This site asks a binder to satisfy two kinds of chemistry at once. A helical patch mixes charged side chains with exposed proline and methionine, while the β-strand beside it offers backbone hydrogen bonds and several greasy side chains. The target is a DUF1330 domain-containing protein from Bacteroidota, and the binder is a nanobody.

Target sequence: MLYYTQVVFVKQGQEDAFHAFEDQVLPLLQQYRGELIYRVRPAESSVITTTMGLPYEIHLVTFPTRADFEAYRDDPQRRQYMGLKDQSIERVILIEGTAL

Starting nanobody: EVQLVESGGGVVQPGGSLRLSCAASGFTLSKYYMYWYRQAAGIERELIASISSAGVIYYVKSVKGRFTISRDNSENTMYLQMNSLRAEDTGLYYCAKERIETYGGGLIIVWFGKYWGQGTLVTVSS

All structures and binding outcomes here are computed, and nothing has been measured. Numbering is sequential along each chain and follows no antibody scheme. Every mutation is in the binder, and each trial is built on and compared with the working design, meaning the best variant so far.

## Trial 1: Y33H

Y33H in CDR1 leaves predicted affinity about the same. The tyrosine lies against target R73, D74 and R79 and hydrogen-bonds to D74, whereas histidine only grazes R73. Losing so much contact at no clear cost suggests that the tyrosine contributes little on balance. The mutation is not kept.

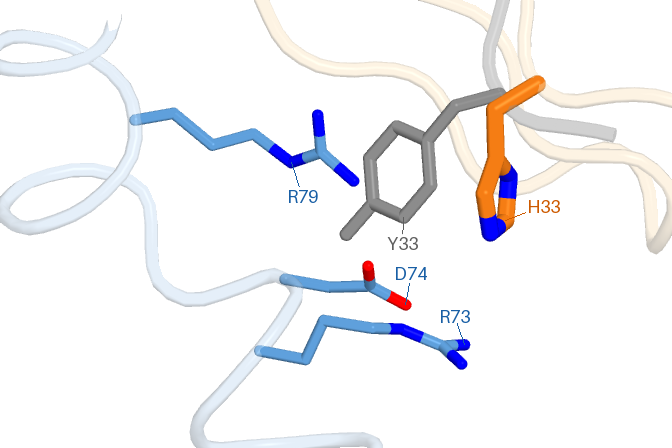
Y33H beside target R73, D74 and R79, with the old side chain in gray, the new one in orange and target residues in blue. In every panel, a dashed line is a polar contact in that particular model; a bond that most other predictions lack is treated as absent in the text.

## Trial 2: I108P

In CDR3, I108P is predicted to be severely damaging and is dropped. The isoleucine rests on target I95, within a stretch that pairs with the target strand, and the proline variant cannot be placed reliably. Proline restricts the backbone and lacks an amide hydrogen, so it probably distorts that stretch.

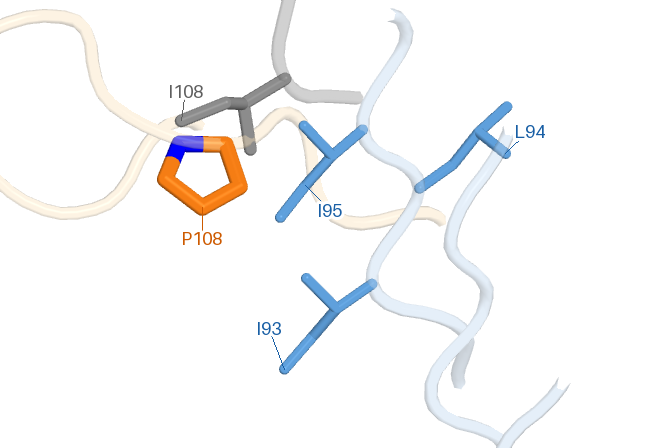
I108P next to target I93, L94 and I95.

## Trial 3: Y33N and I108R

With Y33N and I108R together, predicted affinity is far lower, and neither is kept. No dependable complex emerges to show what replaces the tyrosine's helical contacts or the isoleucine's contact with target I95. A charge against that hydrophobic residue is a plausible culprit, but the two mutations cannot be separated here.

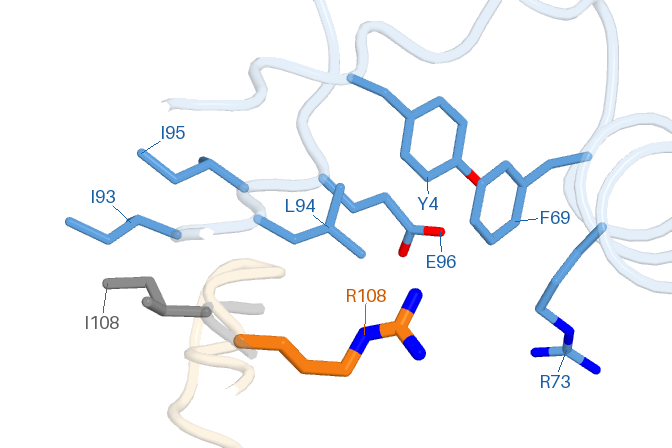
I108R with surrounding target residues, including Y4, F69, R73 and I95.

## Trial 4: Y33S

Y33S is predicted to be advantageous and enters the working design. Serine trades the ring's contacts for a hydrogen bond to target R79. Binder Y35 now also rests against R79, and binder S52 touches and hydrogen-bonds to target D74. A small side chain may let these neighbors approach in a way that tyrosine and histidine do not.

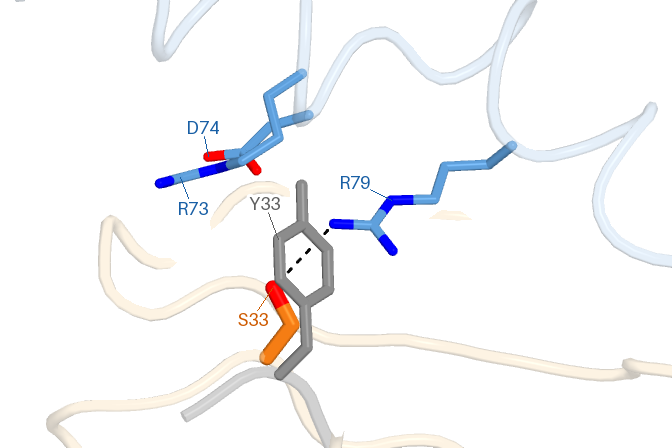
Y33S with target R73, D74 and R79.

## Trial 5: I109E

The CDR3 mutation I109E is predicted to be tolerated, with no clear gain. Glutamate keeps the backbone hydrogen bond to target L94, leans on that residue and forms a salt bridge with target R73. The cost of stripping water from the charges may cancel their attraction. Isoleucine stays in the working design.

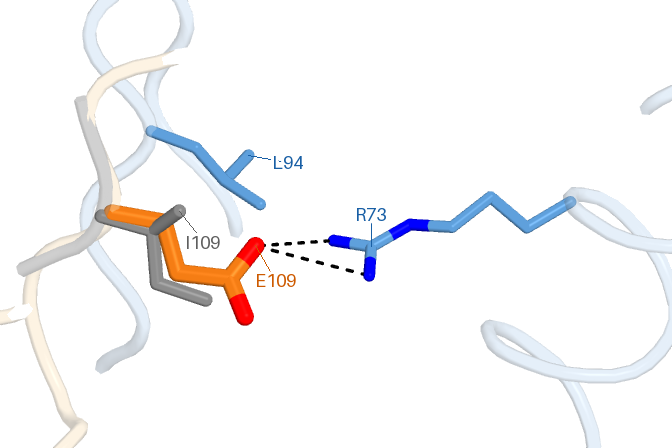
I109E beside target R73 and L94.

## Trial 6: W111Y

Predicted affinity is lower with W111Y, so tryptophan stays. Its indole spreads from CDR3 across target K85, I89, R91 and V92. Tyrosine preserves the backbone hydrogen bond and packing with V92 alone, apparently because its smaller ring cannot span the patch.

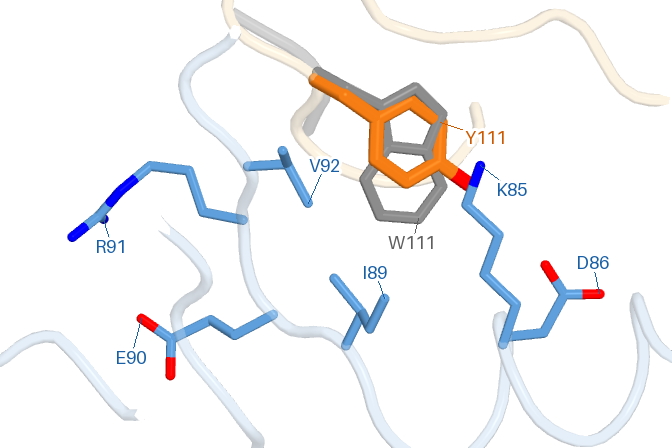
W111Y among target residues including K85, I89, R91 and V92.

## Trial 7: Y58Q

Y58Q in CDR2 gives much lower predicted affinity and is discarded. The tyrosine covers target P76, R79 and Q80, and with glutamine the binding arrangement becomes uncertain. Aromatic rings stack well on proline and arginine, and a flexible amide is probably a poor substitute for that flat face.

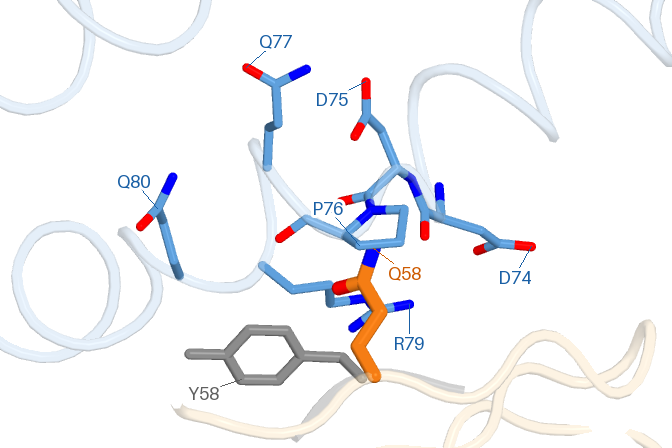
Y58Q overlaid on the earlier design's pose, near target P76, R79 and Q80.

## Trial 8: Y58R

Y58R is also predicted to be highly damaging and is not kept. The nanobody docks differently, and the arginine finds no lasting partner in place of target P76, R79 and Q80. Repulsion from R79 could add to the cost of losing the ring.

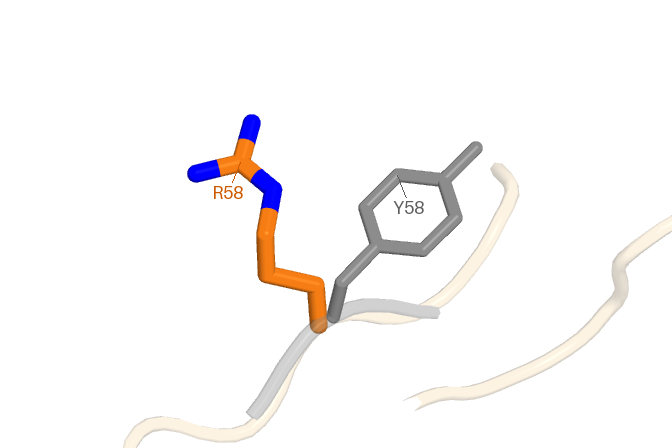
Y58R with the old binder overlaid on the new pose, where no target residue is near enough to draw.

## Trial 9: Y58I and L107Y

Combining Y58I with L107Y lowers predicted affinity, and both are dropped. Isoleucine reaches target P76 and R79 but not Q80, while the new CDR3 tyrosine meets target E96 just as leucine does.

Elsewhere, binder S50 replaces Y35 as a hydrogen-bond partner of target R79, and binder K114 settles against target D86. Binder L47 leaves target M82, and binder S52 loses its bond to target D74. The other substitutions at position 58 make Y58I the likelier cause, though it is not isolated.

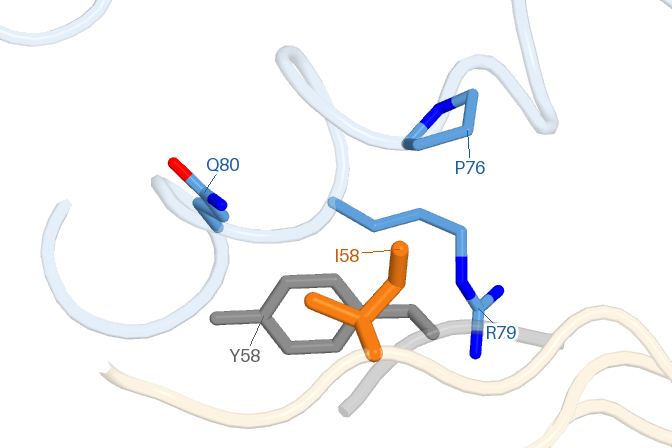
Y58I against target P76, R79 and Q80.

## Trial 10: F112S

Predicted affinity is higher with F112S in CDR3, and the working design takes it up. Phenylalanine lies against target R91, whereas serine only brushes target E90. Binder V110 also loses touch with target I93, so the contacts do not explain the gain.

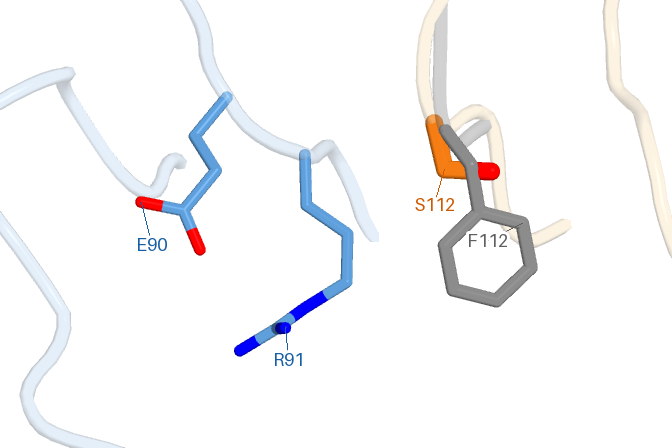
F112S near target E90 and R91.

## Trial 11: V56I

V56I in CDR2 is predicted to be neutral, and valine stays. Both side chains sit against target D74 and P76, so the extra carbon seems to add little, although binder V110 regains contact with target I93.

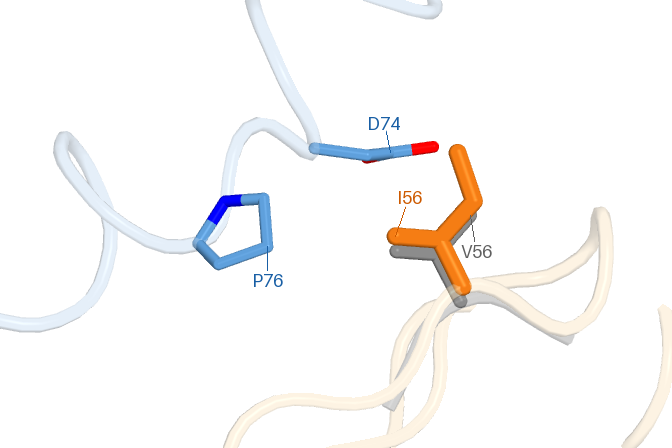
V56I beside target D74 and P76.

## Trial 12: Y32D and I109E

Together, Y32D and I109E are predicted to be advantageous, and both are carried forward. Glutamate again adds a salt bridge to target R73 while holding on to target L94, and binder V110 returns to target I93. Position 32 in CDR1 makes no consistent contact as either residue.

Because I109E alone is neutral in trial 5, Y32D may be helping indirectly. However, the background now includes F112S, so neither mutation can take sole credit.

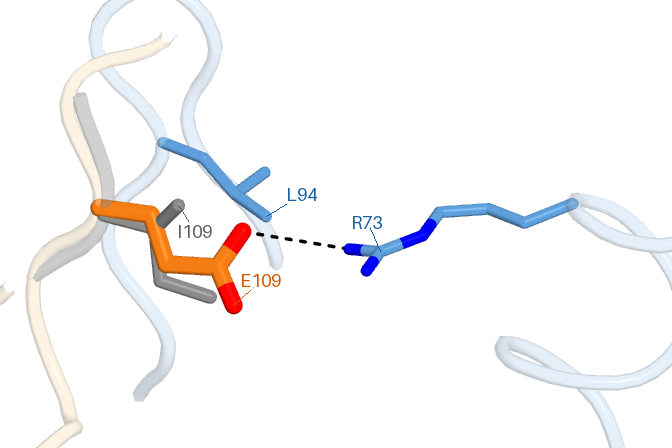
I109E with target R73 and L94.

## Trial 13: A54R

A54R in CDR2 makes little difference to predicted affinity and is left out. Alanine scarcely reaches target D74, while arginine forms a salt bridge with it and lies along target E70 and A71. Immobilizing a long, well-hydrated side chain may cost as much as these contacts return.

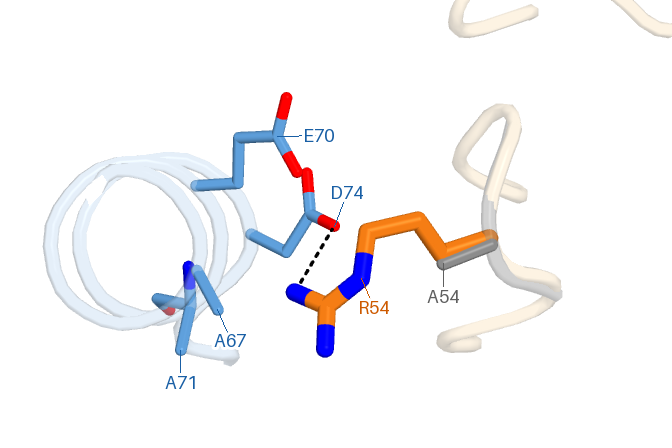
A54R near target A67, E70, A71 and D74.

## Trial 14: K114V

K114V in CDR3 is predicted to be tolerated but is not adopted. The salt bridge to target D86 gives way to a backbone hydrogen bond with D86 and packing against it and target M82.

In the binder framework, Y37 moves from target D86 to M82 and the R79 backbone, and L47 shifts from target M82 to Q80. Binder S33 loses its bond to target R79. These exchanges appear to balance out.

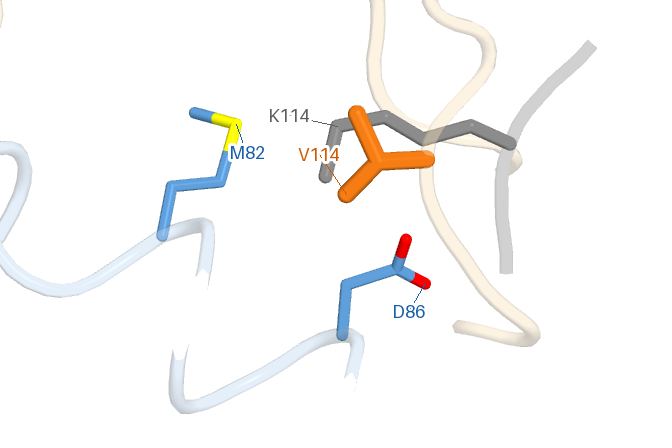
K114V with target M82 and D86.

## Trial 15: L107K and E109G

Pairing L107K with E109G leaves predicted affinity roughly level, so the working design is unchanged. Lysine gains a salt bridge to target E96 but sits near the like charge of target R66. Glycine gives up the bridge to target R73 and the packing on target L94. Target D74 also loses its hydrogen bond with binder S52 and its contact with binder V56. Both mutated positions keep their backbone hydrogen bonds, which may be why the pair is tolerated.

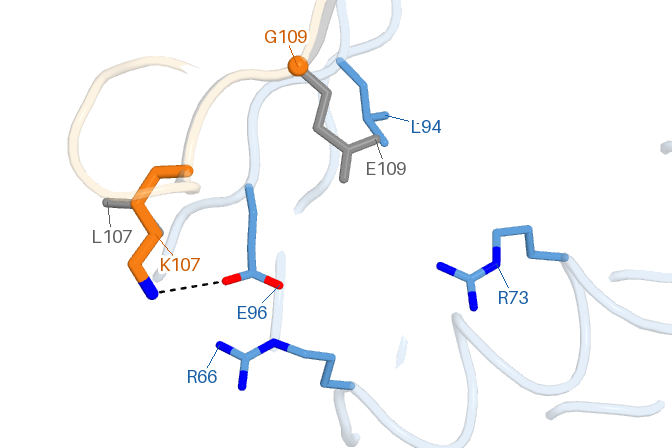
L107K and E109G with target R66, R73, L94 and E96.

## Trial 16: S50M

Predicted affinity is far lower with S50M in CDR2, and serine stays. Serine only skims target R79, whereas methionine presses against it. Binder S33 loses its hydrogen bond to R79, binder Y35 its packing there, and binder S52 its packing on target D74. The added bulk probably crowds out these neighbors.

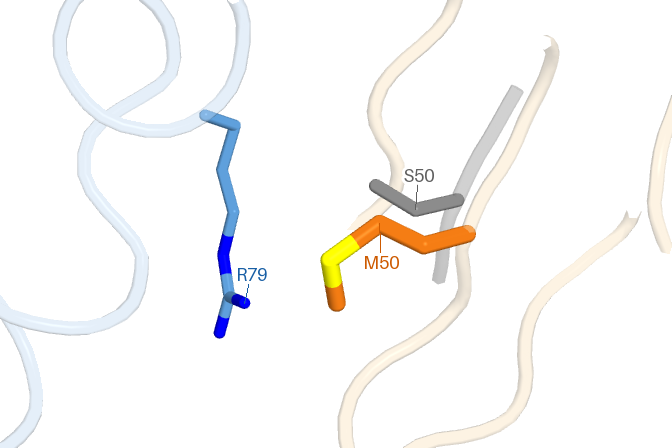
S50M beside target R79.

## The resulting design

The best design is the one from trial 12, carrying Y32D, Y33S, I109E and F112S. Its predicted affinity is far higher than that of the start, and its interface is modelled with confidence.

Final nanobody: EVQLVESGGGVVQPGGSLRLSCAASGFTLSKDSMYWYRQAAGIERELIASISSAGVIYYVKSVKGRFTISRDNSENTMYLQMNSLRAEDTGLYYCAKERIETYGGGLIEVWSGKYWGQGTLVTVSS

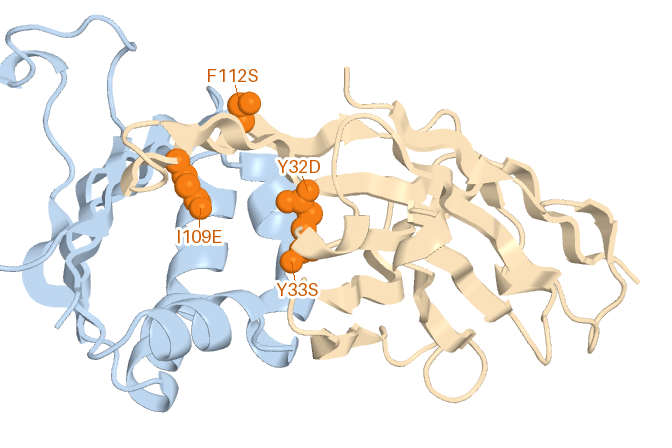
The final complex, with the target in pale blue, the binder in pale orange and side chains that differ from the start as orange spheres.

Along the strand, the predictions favor an extended CDR3 whose residues 107, 109 and 111 pair backbone to backbone with target E96, L94 and V92. Hydrophobic binder residues I108 and V110 cover target I95 and I93, and position 111 prefers tryptophan's broad ring. Proline at 108 is disfavored, and arginine there is suspect. Side chains at 107, 109 and 114 look more forgiving, and serine is preferred to phenylalanine at 112.

On the helical patch, the predictions favor binder Y58 over target P76, R79 and Q80, with binder Y35, Y37 and L47 meeting the surface around target M82 and D86. Small polar residues at binder positions 33 and 50 appear to leave room for the contacts around target R79 and D74. An added salt bridge alone brings no clear predicted gain, and the changes to avoid on this side are removing the ring at 58 and adding bulk at 50.